# Minibinder design against an ATP synthase delta/epsilon domain

The target was the ATP synthase F1 complex delta/epsilon subunit N-terminal domain-containing protein from Termititenax.

Target sequence: MKCTLVSATEQQIETEITGIFVQAVNGELGVLTGHQPLIAKLKDNSAVRLETAAPAPKIYTVGANSFLQFAGGAAVILTQSFALKVQ

Starting binder sequence: QLLRYFLYKAIQIMETDPEVEDFVFDSLSDEYNKIKKNKIKNLSKSSKDLLIKIYEKFKKMKKEKASPEEMKEALMKELQ

Predicted starting complex, target first:
Amino acid sequence: MKCTLVSATEQQIETEITGIFVQAVNGELGVLTGHQPLIAKLKDNSAVRLETAAPAPKIYTVGANSFLQFAGGAAVILTQSFALKVQ
Amino acid sequence: QLLRYFLYKAIQIMETDPEVEDFVFDSLSDEYNKIKKNKIKNLSKSSKDLLIKIYEKFKKMKKEKASPEEMKEALMKELQ
């Protein structure tokens, strides 16, 4: 599946994602390809973990006021800012 | 085009989560202030002009206490 991280000024598209794991305000949430549509508010300055077929996941930190929208087999993360975590 | 996509997605969510309105306003306000300080490097002139236009429209509508439906319709019209 595809996950797009987007702010007013930046966009990053991640493809071939097998799972998306976020820190929603009411607890950790995992989204796989078959998941029903959802919208979730994310905790400020929280991690977004993107799993692929490769062993190492991609991890982003999202800033304040971030939302995950999953619909049509694709995810969009709306945020004020995001950065790939080096590791 | 990126700003249009961002605003379009945010407005779609606005109907289901009222906190999205504050998010959109805060995001626009932050970027508007960066434009005034000439701190934005990666945004075209047309995208800057659109951001200013949308921010000023949104600010006016919040001051006039427009309904969420009225705000969505007006902002969507400006994105077309």

All structures and mutation effects described here were computed, and none was measured in an experiment.

## The target's loops around Thr9 and Gln80

The first round tried D26N in the binder's helix 2, and the predicted effect was neutral. Asp26 had only grazed the target's Asn65 and Gln80, and the uncharged asparagine made no lasting contact, so little seemed to depend on this side chain. The starting binder remained the working design.

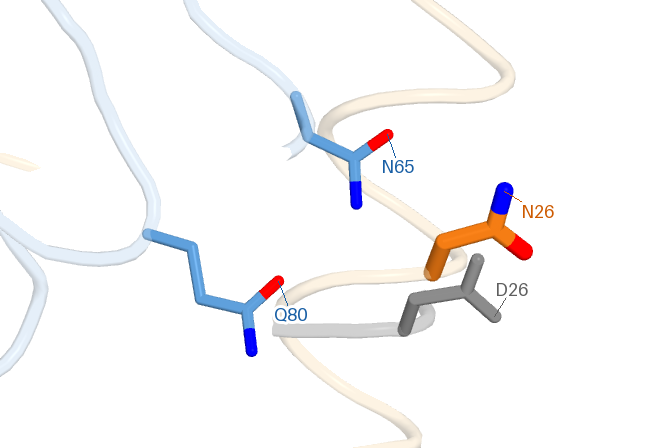
D26N beside the target's Asn65 and Gln80, with the old side chain in gray, the new one in orange and target residues in blue. Here and below, any dashes link polar atoms that lie close in one sampled model; the text follows the consensus of the predictions, so the two can differ.

L2W and F6L, made together in helix 1, came out far behind in the prediction. Leu2 had rested on the target's Thr9, Glu10 and Gln11, and Phe6 had covered its Val6, Ser7, Ala8 and Leu78. The variant could not be placed reliably on the target. The bulkier tryptophan, the loss of the phenyl ring or both could have been responsible, and neither mutation was kept.

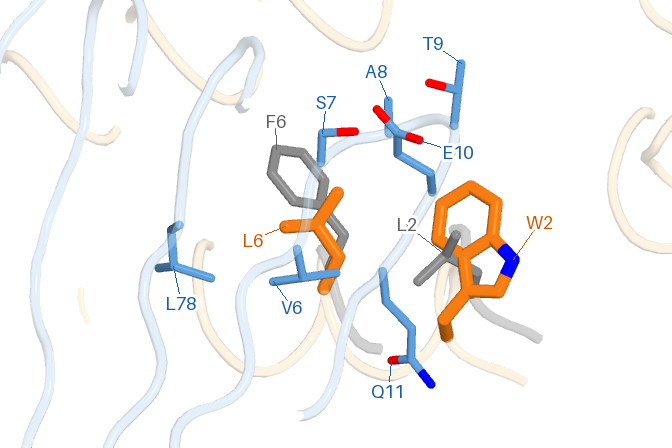
L2W and F6L with the target's Val6, Ser7, Ala8, Thr9, Glu10, Gln11 and Leu78.

With S27L in helix 2, the predicted effect was strongly positive. The small serine had scarcely reached the target's Gln80, whereas leucine lay against its Asn65, Leu78 and Gln80, probably covering hydrophobic surface that had been poorly filled. The binder's Phe23 left the target's Asn65 and Leu78 and met its Lys41. In helix 1, Lys9 gained contact with the target's Val76, and Gln12 a hydrogen bond to its Gln69. This became the working design.

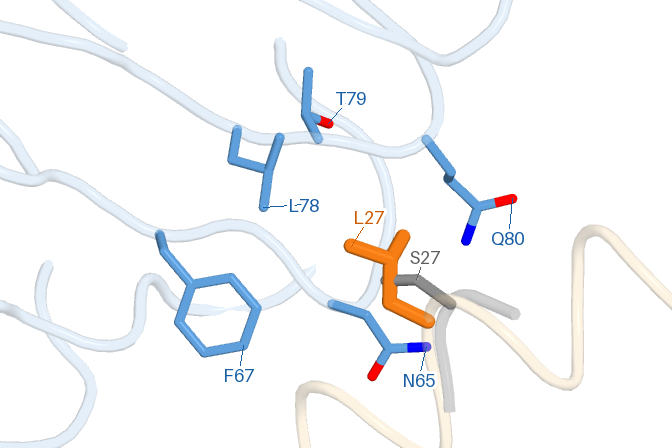
S27L, with the old binder laid onto the new pose, near the target's Asn65, Phe67, Leu78, Thr79 and Gln80.

L27P came next and fell far behind in the prediction. Where leucine had packed on the target's Asn65, Leu78 and Gln80, there was no longer a dependable model of the complex. Proline has a short reach and cannot donate a backbone hydrogen bond, so it may have disturbed helix 2 as well. Leu27 stayed.

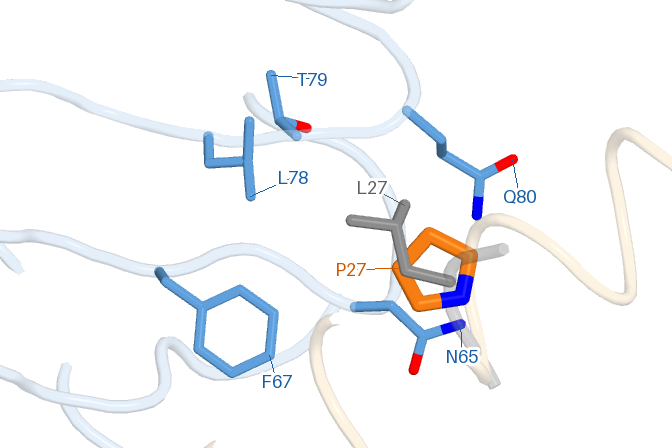
L27P, laid onto the earlier design's pose, near the target's Asn65, Phe67, Leu78, Thr79 and Gln80.

The predicted effect of E31M, further along helix 2, was negative. Glu31 had touched the target's Ala8, while methionine lay on its Gln80. The binder's Leu2 and Leu43 gained contacts around that alanine, but its Val20 lost the target's Phe67, Leu27 lost the target's Leu78, and Asp30 lost a hydrogen bond to the target's Asn65. Helix 2 apparently sat less well, and the mutation was dropped.

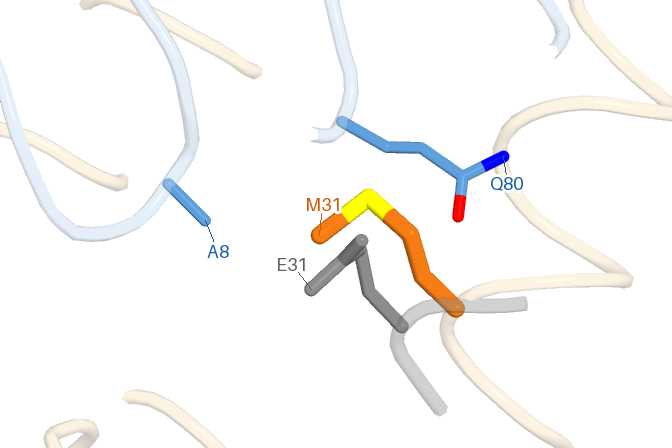
E31M with the target's Ala8 and Gln80.

L3R in helix 1 came out far behind in the prediction. Leucine had packed on the target's Ala8; arginine also reached its Thr9 and Glu10 and hydrogen-bonded to the Thr9 backbone. However, the binder's Leu2 lost its hold on the target's Thr9, Glu10 and Gln11. The long, charged side chain seemed a poor substitute for compact nonpolar packing, despite the new bond, and Leu3 was retained.

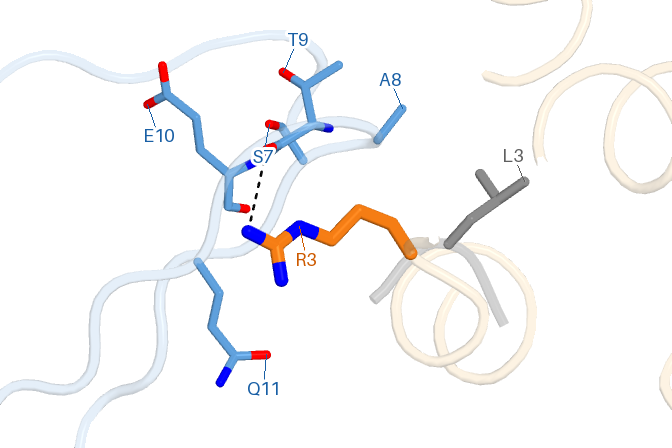
L3R with the target's Ser7, Ala8, Thr9, Glu10 and Gln11.

For L27M, the predicted effect was negative. Methionine still touched the target's Asn65 and Leu78 but missed its Gln80, and the binder's Val24 came off the target's Phe67. Both side chains are hydrophobic, which suggested that leucine's branched shape fitted better than a flexible, unbranched chain. The working design kept leucine.

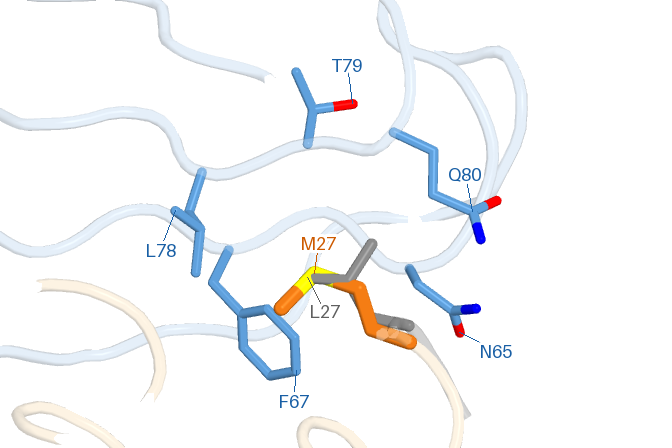
L27M with the target's Asn65, Phe67, Leu78, Thr79 and Gln80.

## The target's strands around Ile39, Phe67 and Gln69

V20L in helix 2 came out ahead in the prediction. Valine had touched the target's Phe67, and the longer leucine reached its Ile39 too. The binder's Leu27 also gained contact with that phenylalanine, although its Ile13 left the target's Gln69. Fuller packing on this hydrophobic patch was a plausible cause, and leucine generally suits a helix better than valine does. V20L joined the working design.

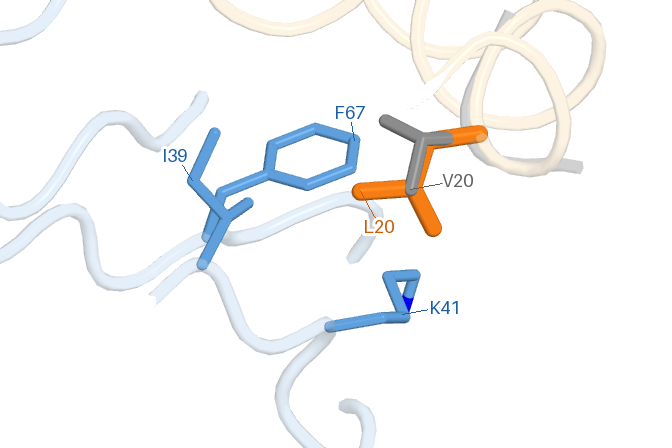
V20L with the target's Ile39, Lys41 and Phe67.

The next round, K9Q in helix 1, finished level in the prediction and was not kept. Glutamine preserved the lysine's packing on the target's Val76, but the hydrogen bonds from the binder's Lys9 and Gln12 to the target's Gln69 disappeared. They seemed to contribute little, as is common for polar contacts that compete with water.

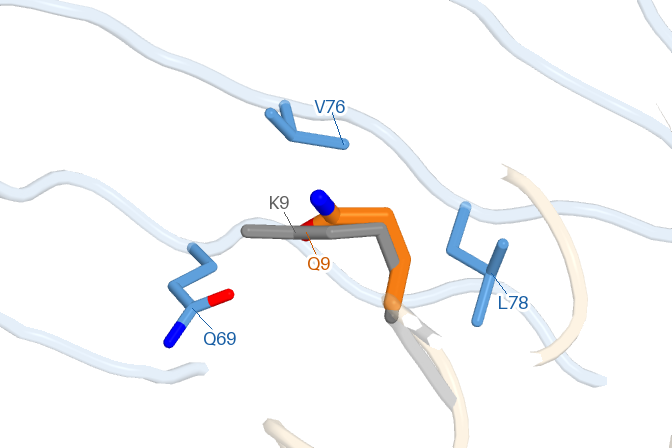
K9Q with the target's Gln69, Val76 and Leu78.

T16N, also in helix 1, had no clear predicted effect. Asparagine rested on the target's Ile39 as threonine had, while the binder's Ile13 and Leu20 lost touch with it. Exactly which side chains covered that isoleucine appeared to matter little, and Thr16 stayed.

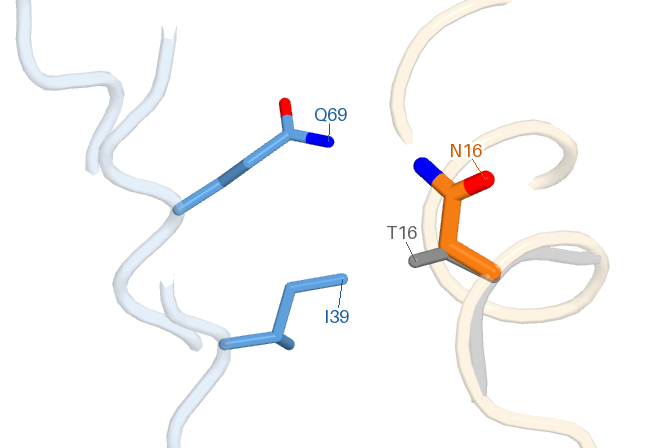
T16N with the target's Ile39 and Gln69.

I13L came out behind in the prediction. In helix 1, isoleucine had spanned the target's Ile39, Phe67 and Leu78; leucine traded the last of these for Gln69. The binder's Leu20 also lost the target's Ile39, and its Val24 and Leu27 lost the target's Phe67. Moving the side chain's branch point probably loosened the shared packing around that ring, and the mutation was discarded.

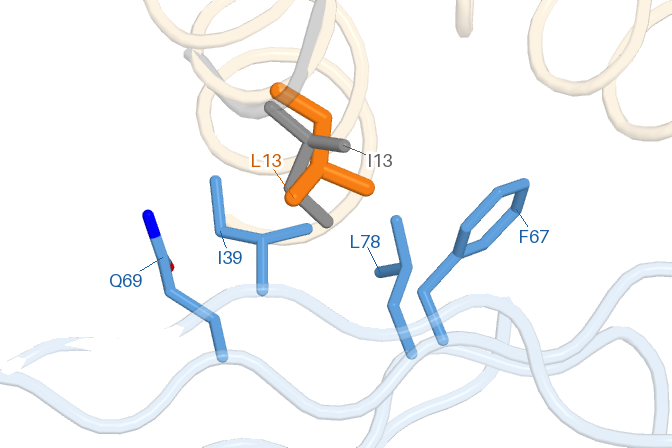
I13L with the target's Ile39, Phe67, Gln69 and Leu78.

Q1S and F23D were introduced together, with a positive predicted effect. Neither glutamine nor serine at the binder's N-terminus held a steady contact with the target. In helix 2, Asp23 kept the phenylalanine's contacts with the target's Lys41 and Phe67 and added a salt bridge to that lysine, while the binder's Leu20 slipped off the target's Ile39. The charge pairing was a plausible explanation, but neither mutation was tested alone. Both entered the working design.

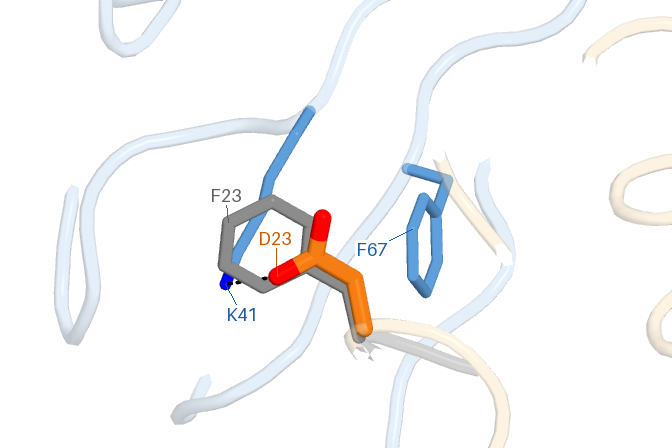
F23D with the target's Lys41 and Phe67.

M14V in helix 1 left the prediction essentially unchanged and was not adopted. Neither side chain engaged the target, which fitted the result. Nearby, the binder's Leu20 regained the target's Ile39 and its Ile13 lost the target's Leu78, with no evident net effect.

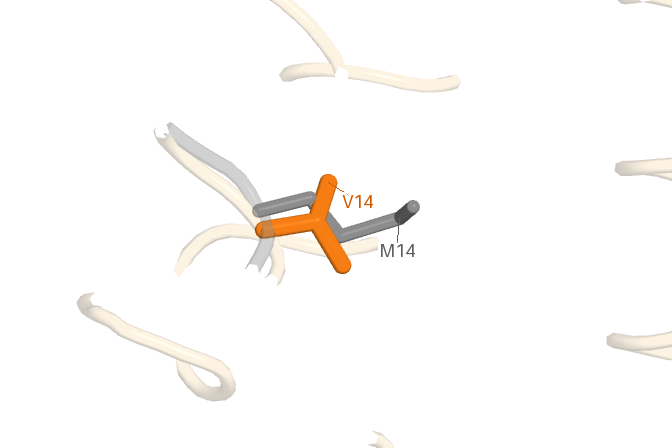
M14V, with no target residue close enough to be drawn.

## The target's Ala8 loop, Leu78 and their polar neighbors

The pair F6I and L27Q came out far behind in the prediction. At binder position 6, isoleucine touched the target's Val6, Ser7 and Ala8 but lost the phenylalanine's contact with its Leu78. At position 27, glutamine kept the target's Asn65 and Phe67 and hydrogen-bonded to the Asn65 backbone, but gave up Leu78 and Gln80. The binder's Leu3, Lys9 and Leu20 also lost the target's Ala8, Val76 and Phe67, respectively, though Leu20 gained its Ile39. Uncovering the target's Leu78 from both helices may have been costly, but the mutations' shares could not be separated. Neither was kept.

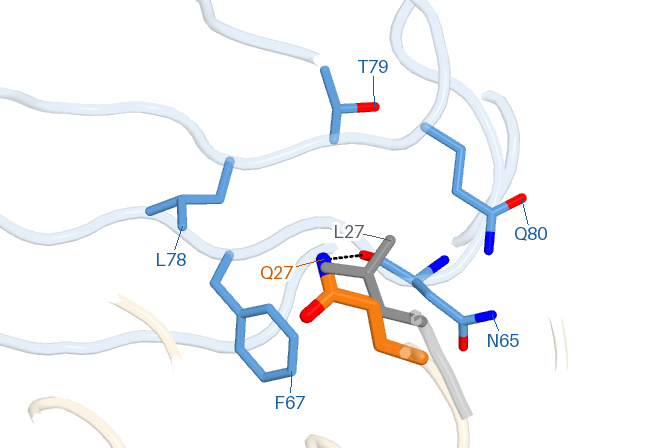
L27Q with the target's Asn65, Phe67, Leu78, Thr79 and Gln80.

L3K had a negative predicted effect. Leucine had packed on the target's Ala8, whereas lysine found no stable partner. Together with the arginine result, this suggested that a nonpolar side chain suited the spot better than a long, positively charged one. Leu3 remained.

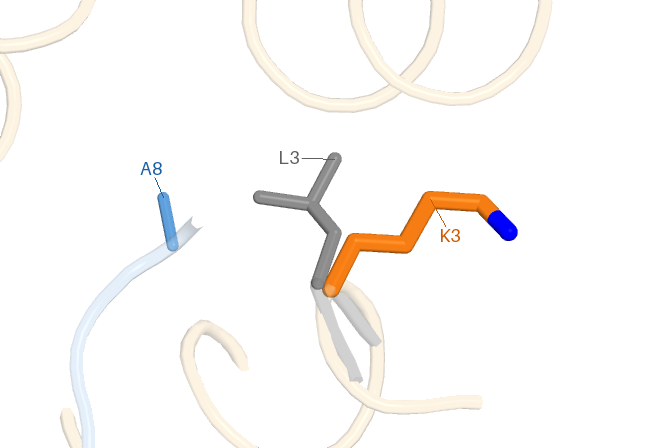
L3K with the target's Ala8.

Combining K9Q with D30S produced a tie in the prediction. Gln9 again kept the target's Val76, while the binder's hydrogen bonds to the target's Gln69 were lost. In helix 2, Asp30 had hydrogen-bonded to the target's Asn65 and Gln80; the shorter serine bonded to and packed on Gln80 alone. The binder's Phe6 and Glu31 picked up the target's Val6 and Ala8, respectively. The lost bonds looked dispensable, but the working design was left as it was.

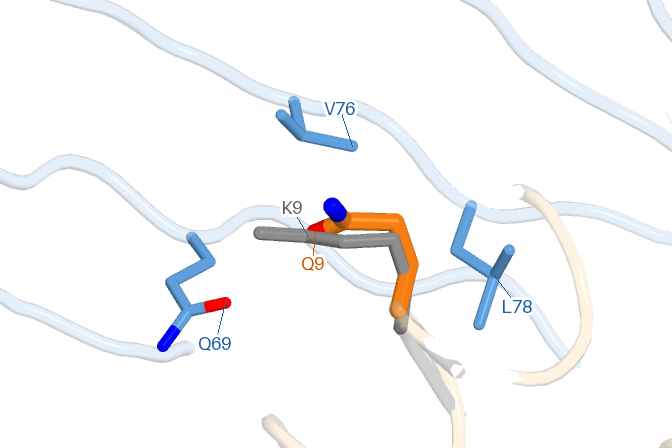
K9Q with the target's Gln69, Val76 and Leu78.

On its own, D30S also had a neutral predicted effect and was not carried forward. Serine kept the hydrogen bond to the target's Gln80 and lost the one to its Asn65, while the binder's Phe6 gained the target's Val6. The aspartate's charge and extra reach seemed unnecessary here.

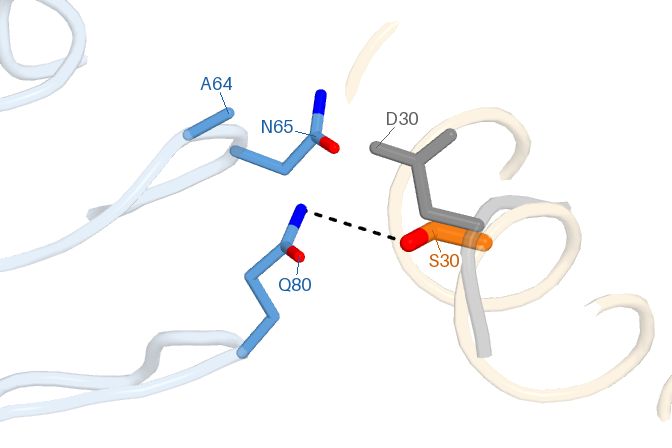
D30S with the target's Ala64, Asn65 and Gln80.

## The interface as a whole

The best design carried Q1S, V20L, F23D and S27L. It came out far ahead of the starting binder in the prediction, and its interface was modelled with confidence.

Final binder sequence: SLLRYFLYKAIQIMETDPELEDDVFDLLSDEYNKIKKNKIKNLSKSSKDLLIKIYEKFKKMKKEKASPEEMKEALMKELQ

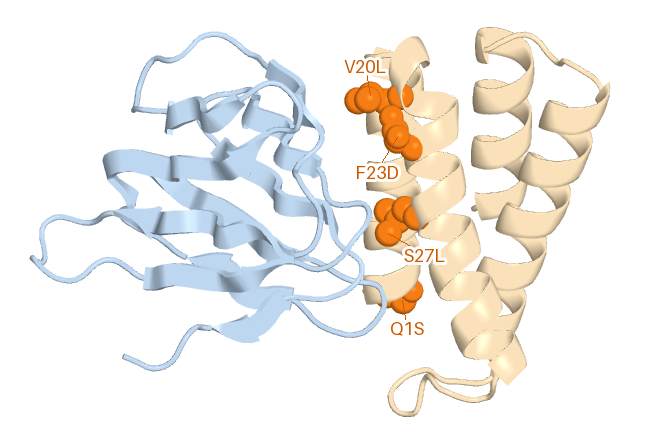
The final complex, with the target in pale blue, the binder in pale orange and the side chains that differ from the start as orange spheres.

The predictions favored well-fitted hydrophobic side chains over the target's Ile39, Phe67 and Leu78. On the binder, that meant leucine at 27 rather than serine, methionine or proline, leucine at 20 rather than valine, and isoleucine at 13 rather than leucine. Near the target's Ala8 loop they favored Leu3, along with Leu2 and Phe6, although those two were changed only in pairs of mutations.

Around this core, they favored keeping the binder's Glu31 over methionine, and placing aspartate at 23 opposite the target's Lys41, with the caveat that it arrived alongside Q1S. Binder positions 9, 14, 16, 26 and 30 tolerated the replacements tried. What the predictions disfavored was a long positive side chain at binder position 3, proline within helix 2, and variants that gained a hydrogen bond while giving up nonpolar packing.